Mutations in a nanobody directed at an AbrB/MazE/SpoVT family domain

The target was an AbrB/MazE/SpoVT family DNA-binding domain-containing protein from Metabacillus idriensis, possibly a single domain of it: MQVNHDAAAVRIVELRTGGKITVPKPFRDMFLKDDRLVEISIKEGKYIVLHEFDYVKRTSNNLKLIGSRKIDLKGCLVIPNKARLALGIHEKDYLELHQEGEQIIKKYITNK

The starting binder was a nanobody of 112 residues: EVQLVESGGGLVQAGGSLRLSCVASGITISNDIMAWYRQPPGNERDWVATIWYDFIRYADSVKGRFTVSRDNAKNTLYLQMNSLEPEDTATYYCWDFDNDIWGQGTLVTVSS

Computed backbone of the complex, before any changes:
């Protein structure tokens, strides 16, 4: 029987004014070795991927690198406007953050 | 020079169909993330669809009715719009993510 521990590694965050999200501590701790710097890519035109440096060079199929950003001391990360436009996400949308060996972000769809 | 030119817009009755074209010149779009956006009168631009190679994603409001495609030999992006509704009335734009270039737009008016 599959235990649904992967569902516990999913967090919902709001895309705030200026394209900002607050990255939950379990997710942002993965980047401490890089001084909170993350690279951001688009995977398959569907997902934003937060990843370590050189990830794209070694594993890239269907990734388009956008650039790097720093998660600040309060956990705030700016999602670049081009990434938001490519995925059709807007301020006040909710986003799902998943951790599956890589950190992906996609639009959260809910019946609210 | 580098430009995207949309065409194919017009007046159509509800339930009808239109096919929009976006012809690129000065760049080759075959490897680019491309998107369709629309701007309803008096509103902000809304995302419609994104395509990169065979990876295609649609806004929920158009799924099943709109189909995006690309003809690399003609350097052209298409949007086939079926089962049109008055709420689809908008100026439709194509956008090239890689070059960050928008077309001038083509107006679609759907009458009831």
């Amino acid at each position: 029987m599959q235990v649904n521990h992967d569902a516990a590694a999913v967090r919902i965050v709001e895309l705030r004014t200026g394209g900002k999200i607050t990255v939950p501590k379990p997710f942002r701790d993965m980047f401490l070795k890089d001084d909170r710097l993350v690279e951001i890519s688009i995977k398959e035109g569907k997902y934003i991927v937060l990843h370590e440096f050189d990830y794209v060079k070694r594993t890239s199929n269907n990734l388009k690198l956008i650039g790097s950003r720093k998660i600040d001391l309060k956990g705030c990360l700016v999602i670049p406007n081009k990434a938001r436009l490519a995925l059709g996400i807007h301020e006040k949308d909710y986003l799902e953050l998943h951790q599956e060996g890589e950190q992906i972000i996609k639009k959260y769809i809910t019946n609210k | 020079e580098v430009q995207l030119v949309e065409s194919g817009g017009g007046l159509v009755q509800a339930g009808g169909s239109l096919r929009l074209s976006c012809v690129a010149s000065g760049i080759t779009i075959s490897n680019d993330i491309m998107a369709w956006y629309r701007q309803p009168p008096g509103n902000e631009r809304d995302w419609v669809a994104t395509i990169w190679y065979d990876f295609i994603r649609y806004a929920d409001s158009v799924k099943g009715r709109f189909t995006v495609s690309r003809d690399n030999a003609k350097n052209t992006l298409y949007l086939q719009m079926n089962s049109l509704e008055p709420e689809d009335t908008a100026t439709y734009y194509c956008w090239d993510f890689d070059n960050d270039i928008w077309g001038q737009g083509t107006l679609v008016t759907v009458s009831s």

The site on the target comprised a helical stretch from K82 to L87, strand residues I42, K46, L63, K64 and I66, and loop residues E44, G45, N61, N62 and G88. Residues were numbered sequentially along each chain, without an antibody numbering scheme. All structures and binding outcomes were computed predictions, and none was measured. Each round mutated the running best, initially the starting nanobody.

1. With F55Y in CDR2, the binder was predicted to bind more avidly. The tyrosine lay against target E44 and N62, as the phenylalanine had. Its hydroxyl may have suited these polar neighbors, although no new contact explained the gain. F55Y was carried forward.

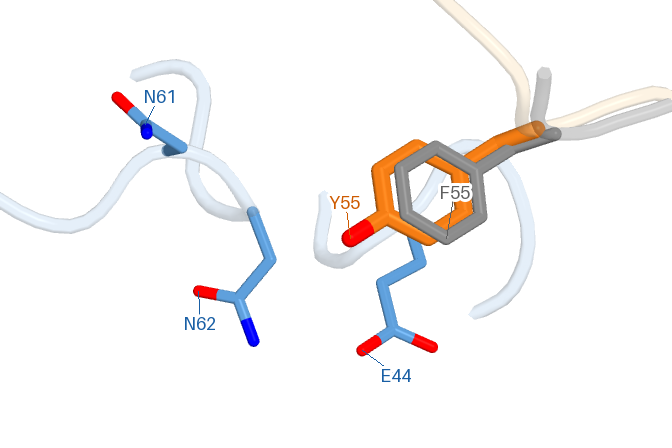
F55Y beside target E44, N61 and N62, with the old side chain in gray, the new one in orange and target residues in blue. In every panel, a dashed line is a polar contact in that particular model; some don't hold up in repeat predictions, and the text doesn't count them.

2. The binder with Y53L and Y55L, both in CDR2, was predicted to underperform the running best by a wide margin, and could not be placed reliably on the target. Y53 had only grazed target N61, whereas Y55 had rested on E44 and N62. Losing the latter ring seemed the likelier cause, but this round could not separate the mutations.

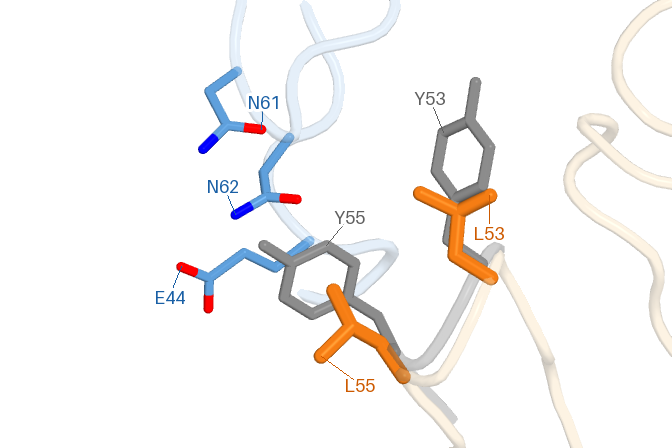
Y53L and Y55L with target E44, N61 and N62.

3. Following R57Q in CDR2, the target was expected to be bound better. The arginine had packed against target K46 and hydrogen-bonded to the backbone of L87; glutamine kept only the K46 contact. Removing a positive charge beside a lysine plausibly outweighed the lost bond. R57Q joined F55Y in the running best.

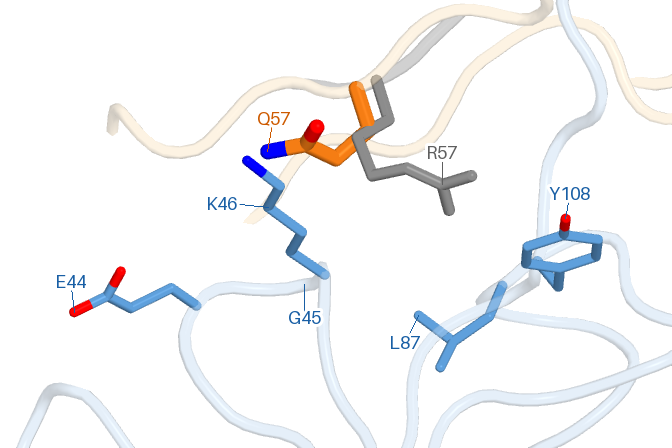
R57Q with target E44, G45, K46, L87 and Y108.

4. The computed effect of N31S in CDR1 was roughly neutral for binding. Both residues hydrogen-bonded to target K64 through the binder's backbone, which presumably left the choice of side chain unimportant. N31 was retained.

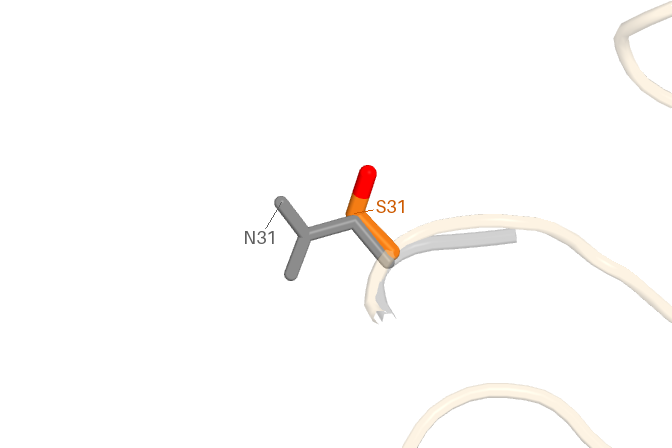
N31S, with no target residue near enough to be drawn.

5. With W52Y in CDR2, the binder was predicted to bind about as before. The tryptophan had lain across target E44, N62, L63 and K64, and the smaller ring kept all but L63. Nearby, binder I33 gained contact with target G45, while binder Y55 exchanged N62 for K46. Another aromatic residue could apparently serve with some local adjustment, but W52 stayed.

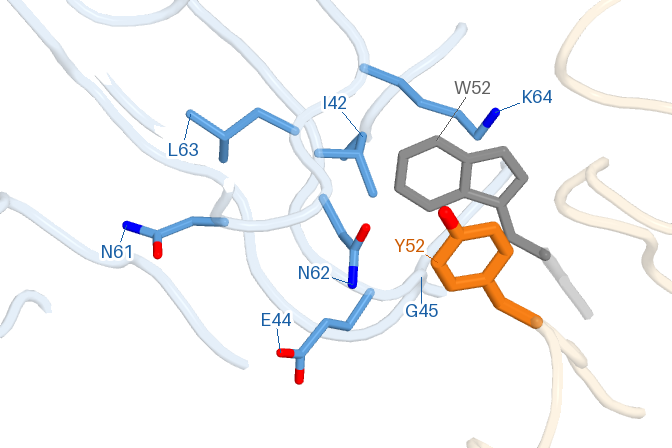
W52Y with target I42, E44, G45 and N61 to K64.

6. The binder with F97R in CDR3 fell far short of the running best in predicted binding, and its pose was uncertain. F97 had nestled among target I42, K64, I66, K82 and A86, with its backbone hydrogen-bonded to K82. Aliphatic residues and lysine stems offer a ring a nonpolar seat, whereas arginine probably brought an unwelcome positive charge between the lysines.

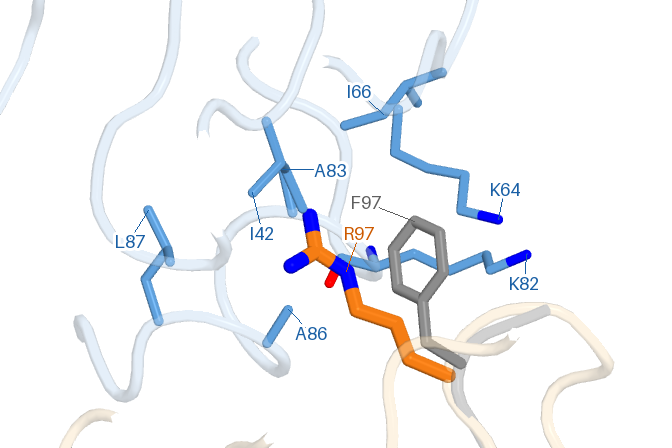
F97R laid onto the earlier design's pose, with target I42, K64, I66, K82, A83, A86 and L87.

7. Following F97Y and D100R in CDR3, the target was expected to be bound far worse, and no dependable binding geometry emerged. Tyrosine added a hydroxyl to the ring seated by target I42, I66 and A86. Arginine reversed the charge of a residue that by then only brushed target K82. Either a poorly accommodated hydroxyl or charge repulsion could have been responsible.

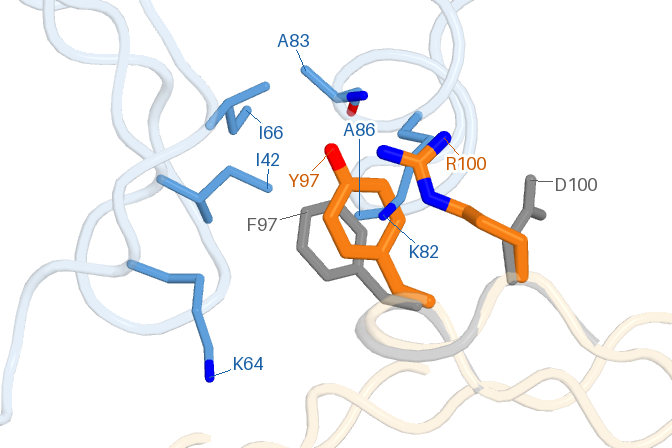
F97Y and D100R laid onto the earlier design's pose, with target I42, K64, I66, K82, A83 and A86.

8. In CDR1, I33T was strongly unfavorable for modelled binding and left the binder without a credible pose. The isoleucine had packed against target I42 and K64. Threonine retains the branched shape but is shorter and carries a hydroxyl, which suggested that nonpolar bulk mattered here.

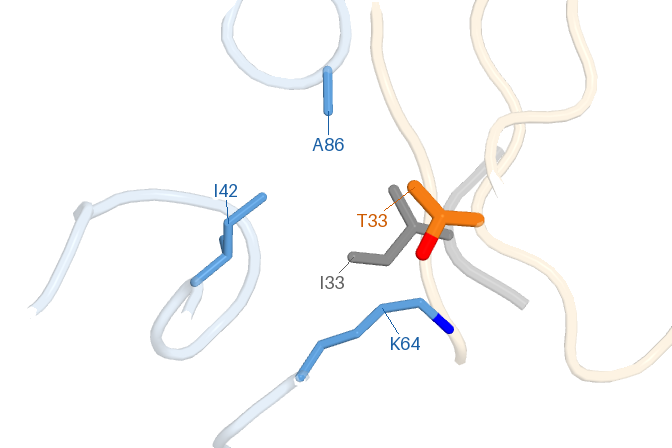
I33T with target I42, K64 and A86.

9. With I33N, the binder was predicted to bind much less avidly, again with no reliable placement. An amide would be a poor substitute for hydrocarbon against target I42 and the stem of K64. Together with the threonine result, this pointed to a need for a hydrophobic side chain at position 33.

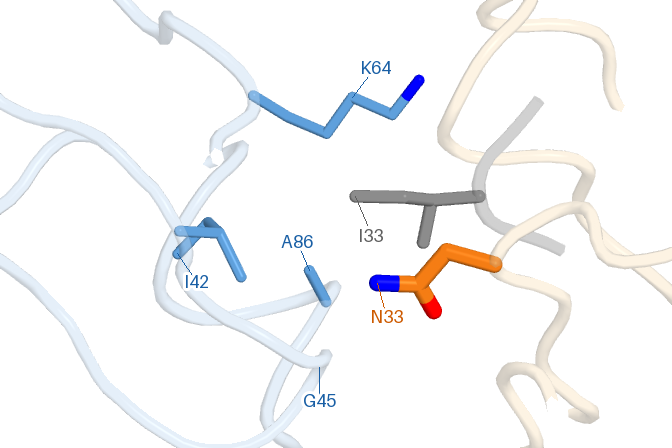
I33N with target I42, G45, K64 and A86.

10. The binder with Y53L alone roughly matched the running best in predicted binding. Leucine, like tyrosine, merely skimmed target N61, consistent with a position at the rim of the interface. This implicated Y55L in the large loss of round 2, although that round had preceded R57Q and the two leucines might have interacted. Y53 was kept.

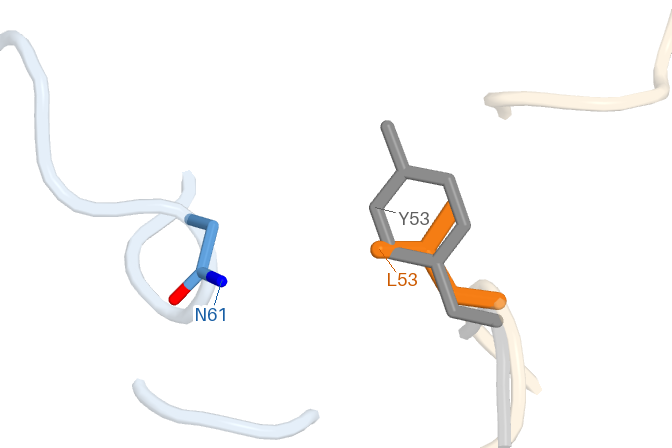
Y53L beside target N61.

11. Following W52R, the target was expected to be bound far more weakly, and the complex could not be modelled with confidence. The mutation removed the broad ring covering target E44, N62, L63 and K64. Arginine might have paired with E44, but it also placed a positive charge near K64 and probably could not replace the aromatic surface that tryptophan or tyrosine supplied.

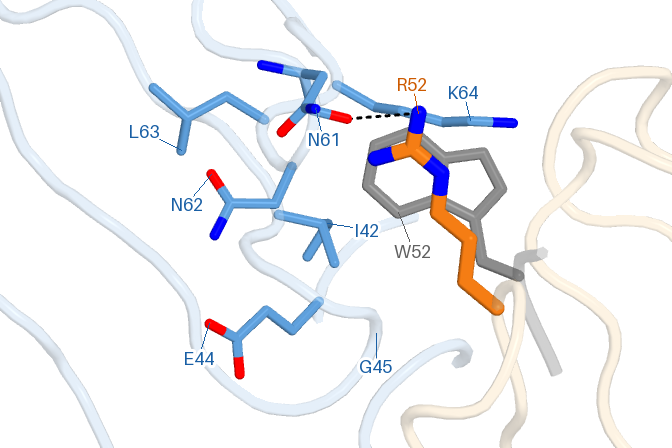
W52R with target I42, E44, G45 and N61 to K64.

12. Together, Y53T and Y55H were unfavorable for predicted binding. Threonine made no persistent contact with the target, and histidine held on to E44 but lost N62, while binder W52 picked up target G45. Since position 53 had tolerated leucine, the smaller ring at 55 was the more probable cause, though neither mutation was tested alone.

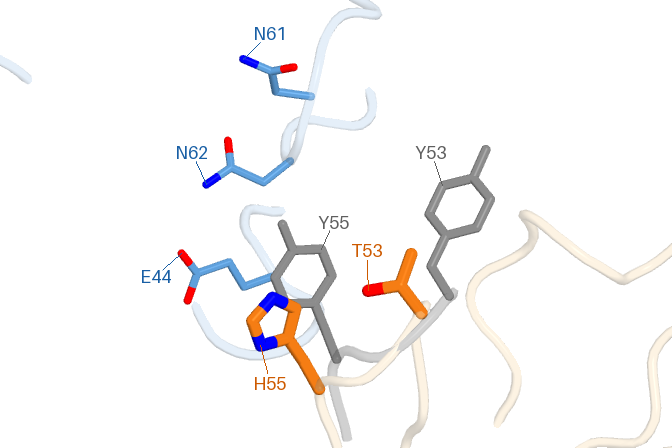
Y53T and Y55H with target E44, N61 and N62.

13. With I33L in CDR1 and T50M in CDR2, the binder was predicted to bind more avidly. Leucine kept target K64 and exchanged I42 for A86. Methionine gave up the threonine's hydrogen bond to the A86 backbone and packed against G45. In the binder's framework, W47 now hydrogen-bonded to that backbone, and W102 regained a contact with target L85 present in the starting design. Meanwhile, binder W52 lost E44, and F97 lost I42 and A86. The nonpolar side chains appeared to have repacked the interface favorably, though neither could be credited alone. Both were carried forward.

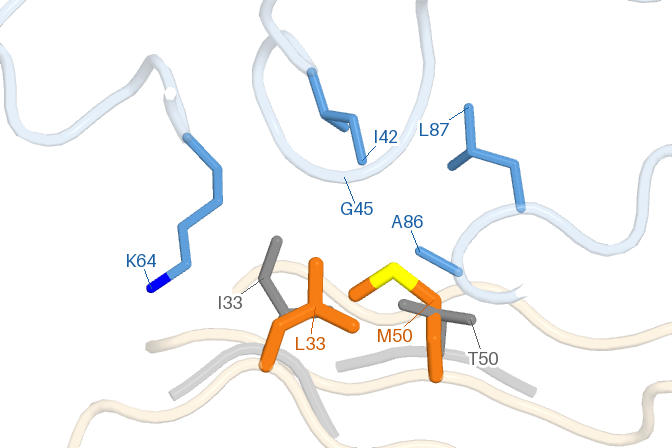
I33L and T50M with target I42, G45, K64, A86 and L87.

14. The binder with W52N and F97Q was predicted to underperform the running best severely and had no trustworthy pose. W52 had covered target N62, L63 and K64, while F97 had packed on K64, I66 and K82 and hydrogen-bonded to K82 through its backbone. Replacing both rings with amides probably stripped away much of the packing around K64, but their separate shares were unknown.

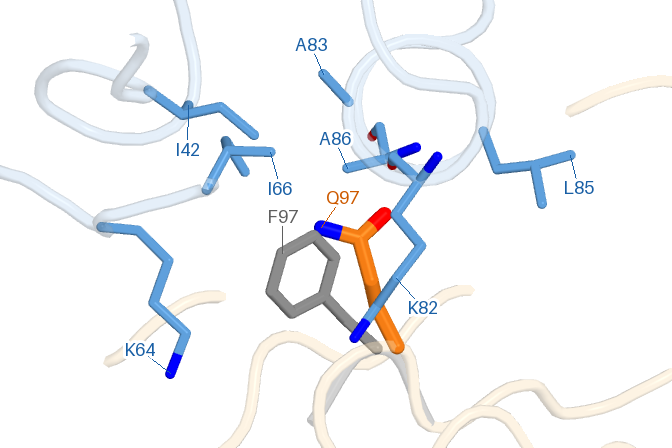
F97Q laid onto the earlier design's pose, with target I42, K64, I66, K82, A83, L85 and A86.

15. Following D100Q, the target was expected to be bound about as well as by the running best. Glutamine packed against target K82, which the aspartate had scarcely reached, but binder F97 lost its backbone hydrogen bond to that lysine. These changes may have offset each other, and the negative charge seemed dispensable. D100 remained.

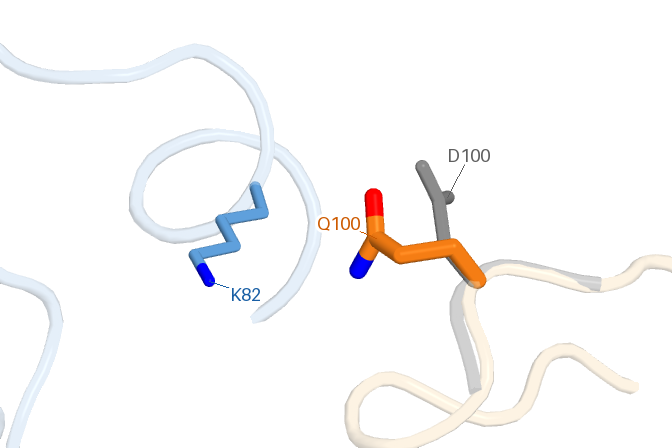
D100Q beside target K82.

16. The computed effect of F97Y with D100L was strongly unfavorable, and the binder's placement became uncertain. The mutations altered the ring lying among target K64, I66 and K82 and removed the aspartate at the edge of K82. Tyrosine had now accompanied a large loss with two different partners, while position 100 had accepted glutamine. The added hydroxyl was therefore the leading suspect, although F97Y was never tested alone.

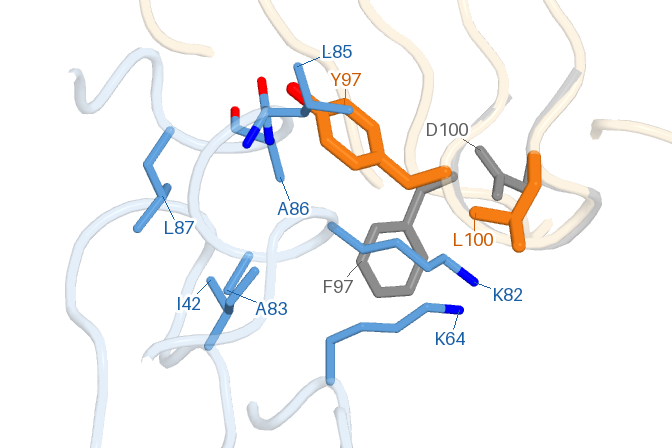
F97Y and D100L laid onto the earlier design's pose, with target I42, K64, K82, A83 and L85 to L87.

The best design overall came from round 13 and carried I33L, T50M, F55Y and R57Q. It was predicted to bind far better than the starting nanobody, with moderate confidence in its modelled interface.

Final sequence: EVQLVESGGGLVQAGGSLRLSCVASGITISNDLMAWYRQPPGNERDWVAMIWYDYIQYADSVKGRFTVSRDNAKNTLYLQMNSLEPEDTATYYCWDFDNDIWGQGTLVTVSS

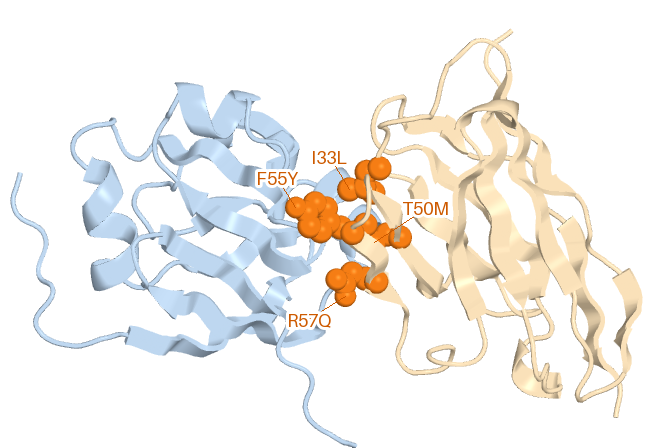
The whole final complex, with the target in pale blue, the binder in pale orange and side chains that differ from the start as orange spheres.

For this target, the predictions favored nonpolar and aromatic packing around K64 and the helix. In the binder, this meant phenylalanine at 97, tryptophan or tyrosine at 52, and a hydrophobic residue at 33, best as leucine paired with methionine at 50. Tyrosine was preferred at 55, against target E44 and N62, and neutral glutamine over arginine at 57, beside K46. Binder Y37, W47, W95 and W102 lay against the helix, and D98 formed a salt bridge with target K64; these positions were never varied, so their importance rested on modelled contacts alone. Positions 31, 53 and 100 each tolerated a substitution without gain. The predictions argued against small polar residues at 33, arginine at 52 or 97 near the target's lysines and, less certainly, tyrosine at 97 and leucine or histidine at 55.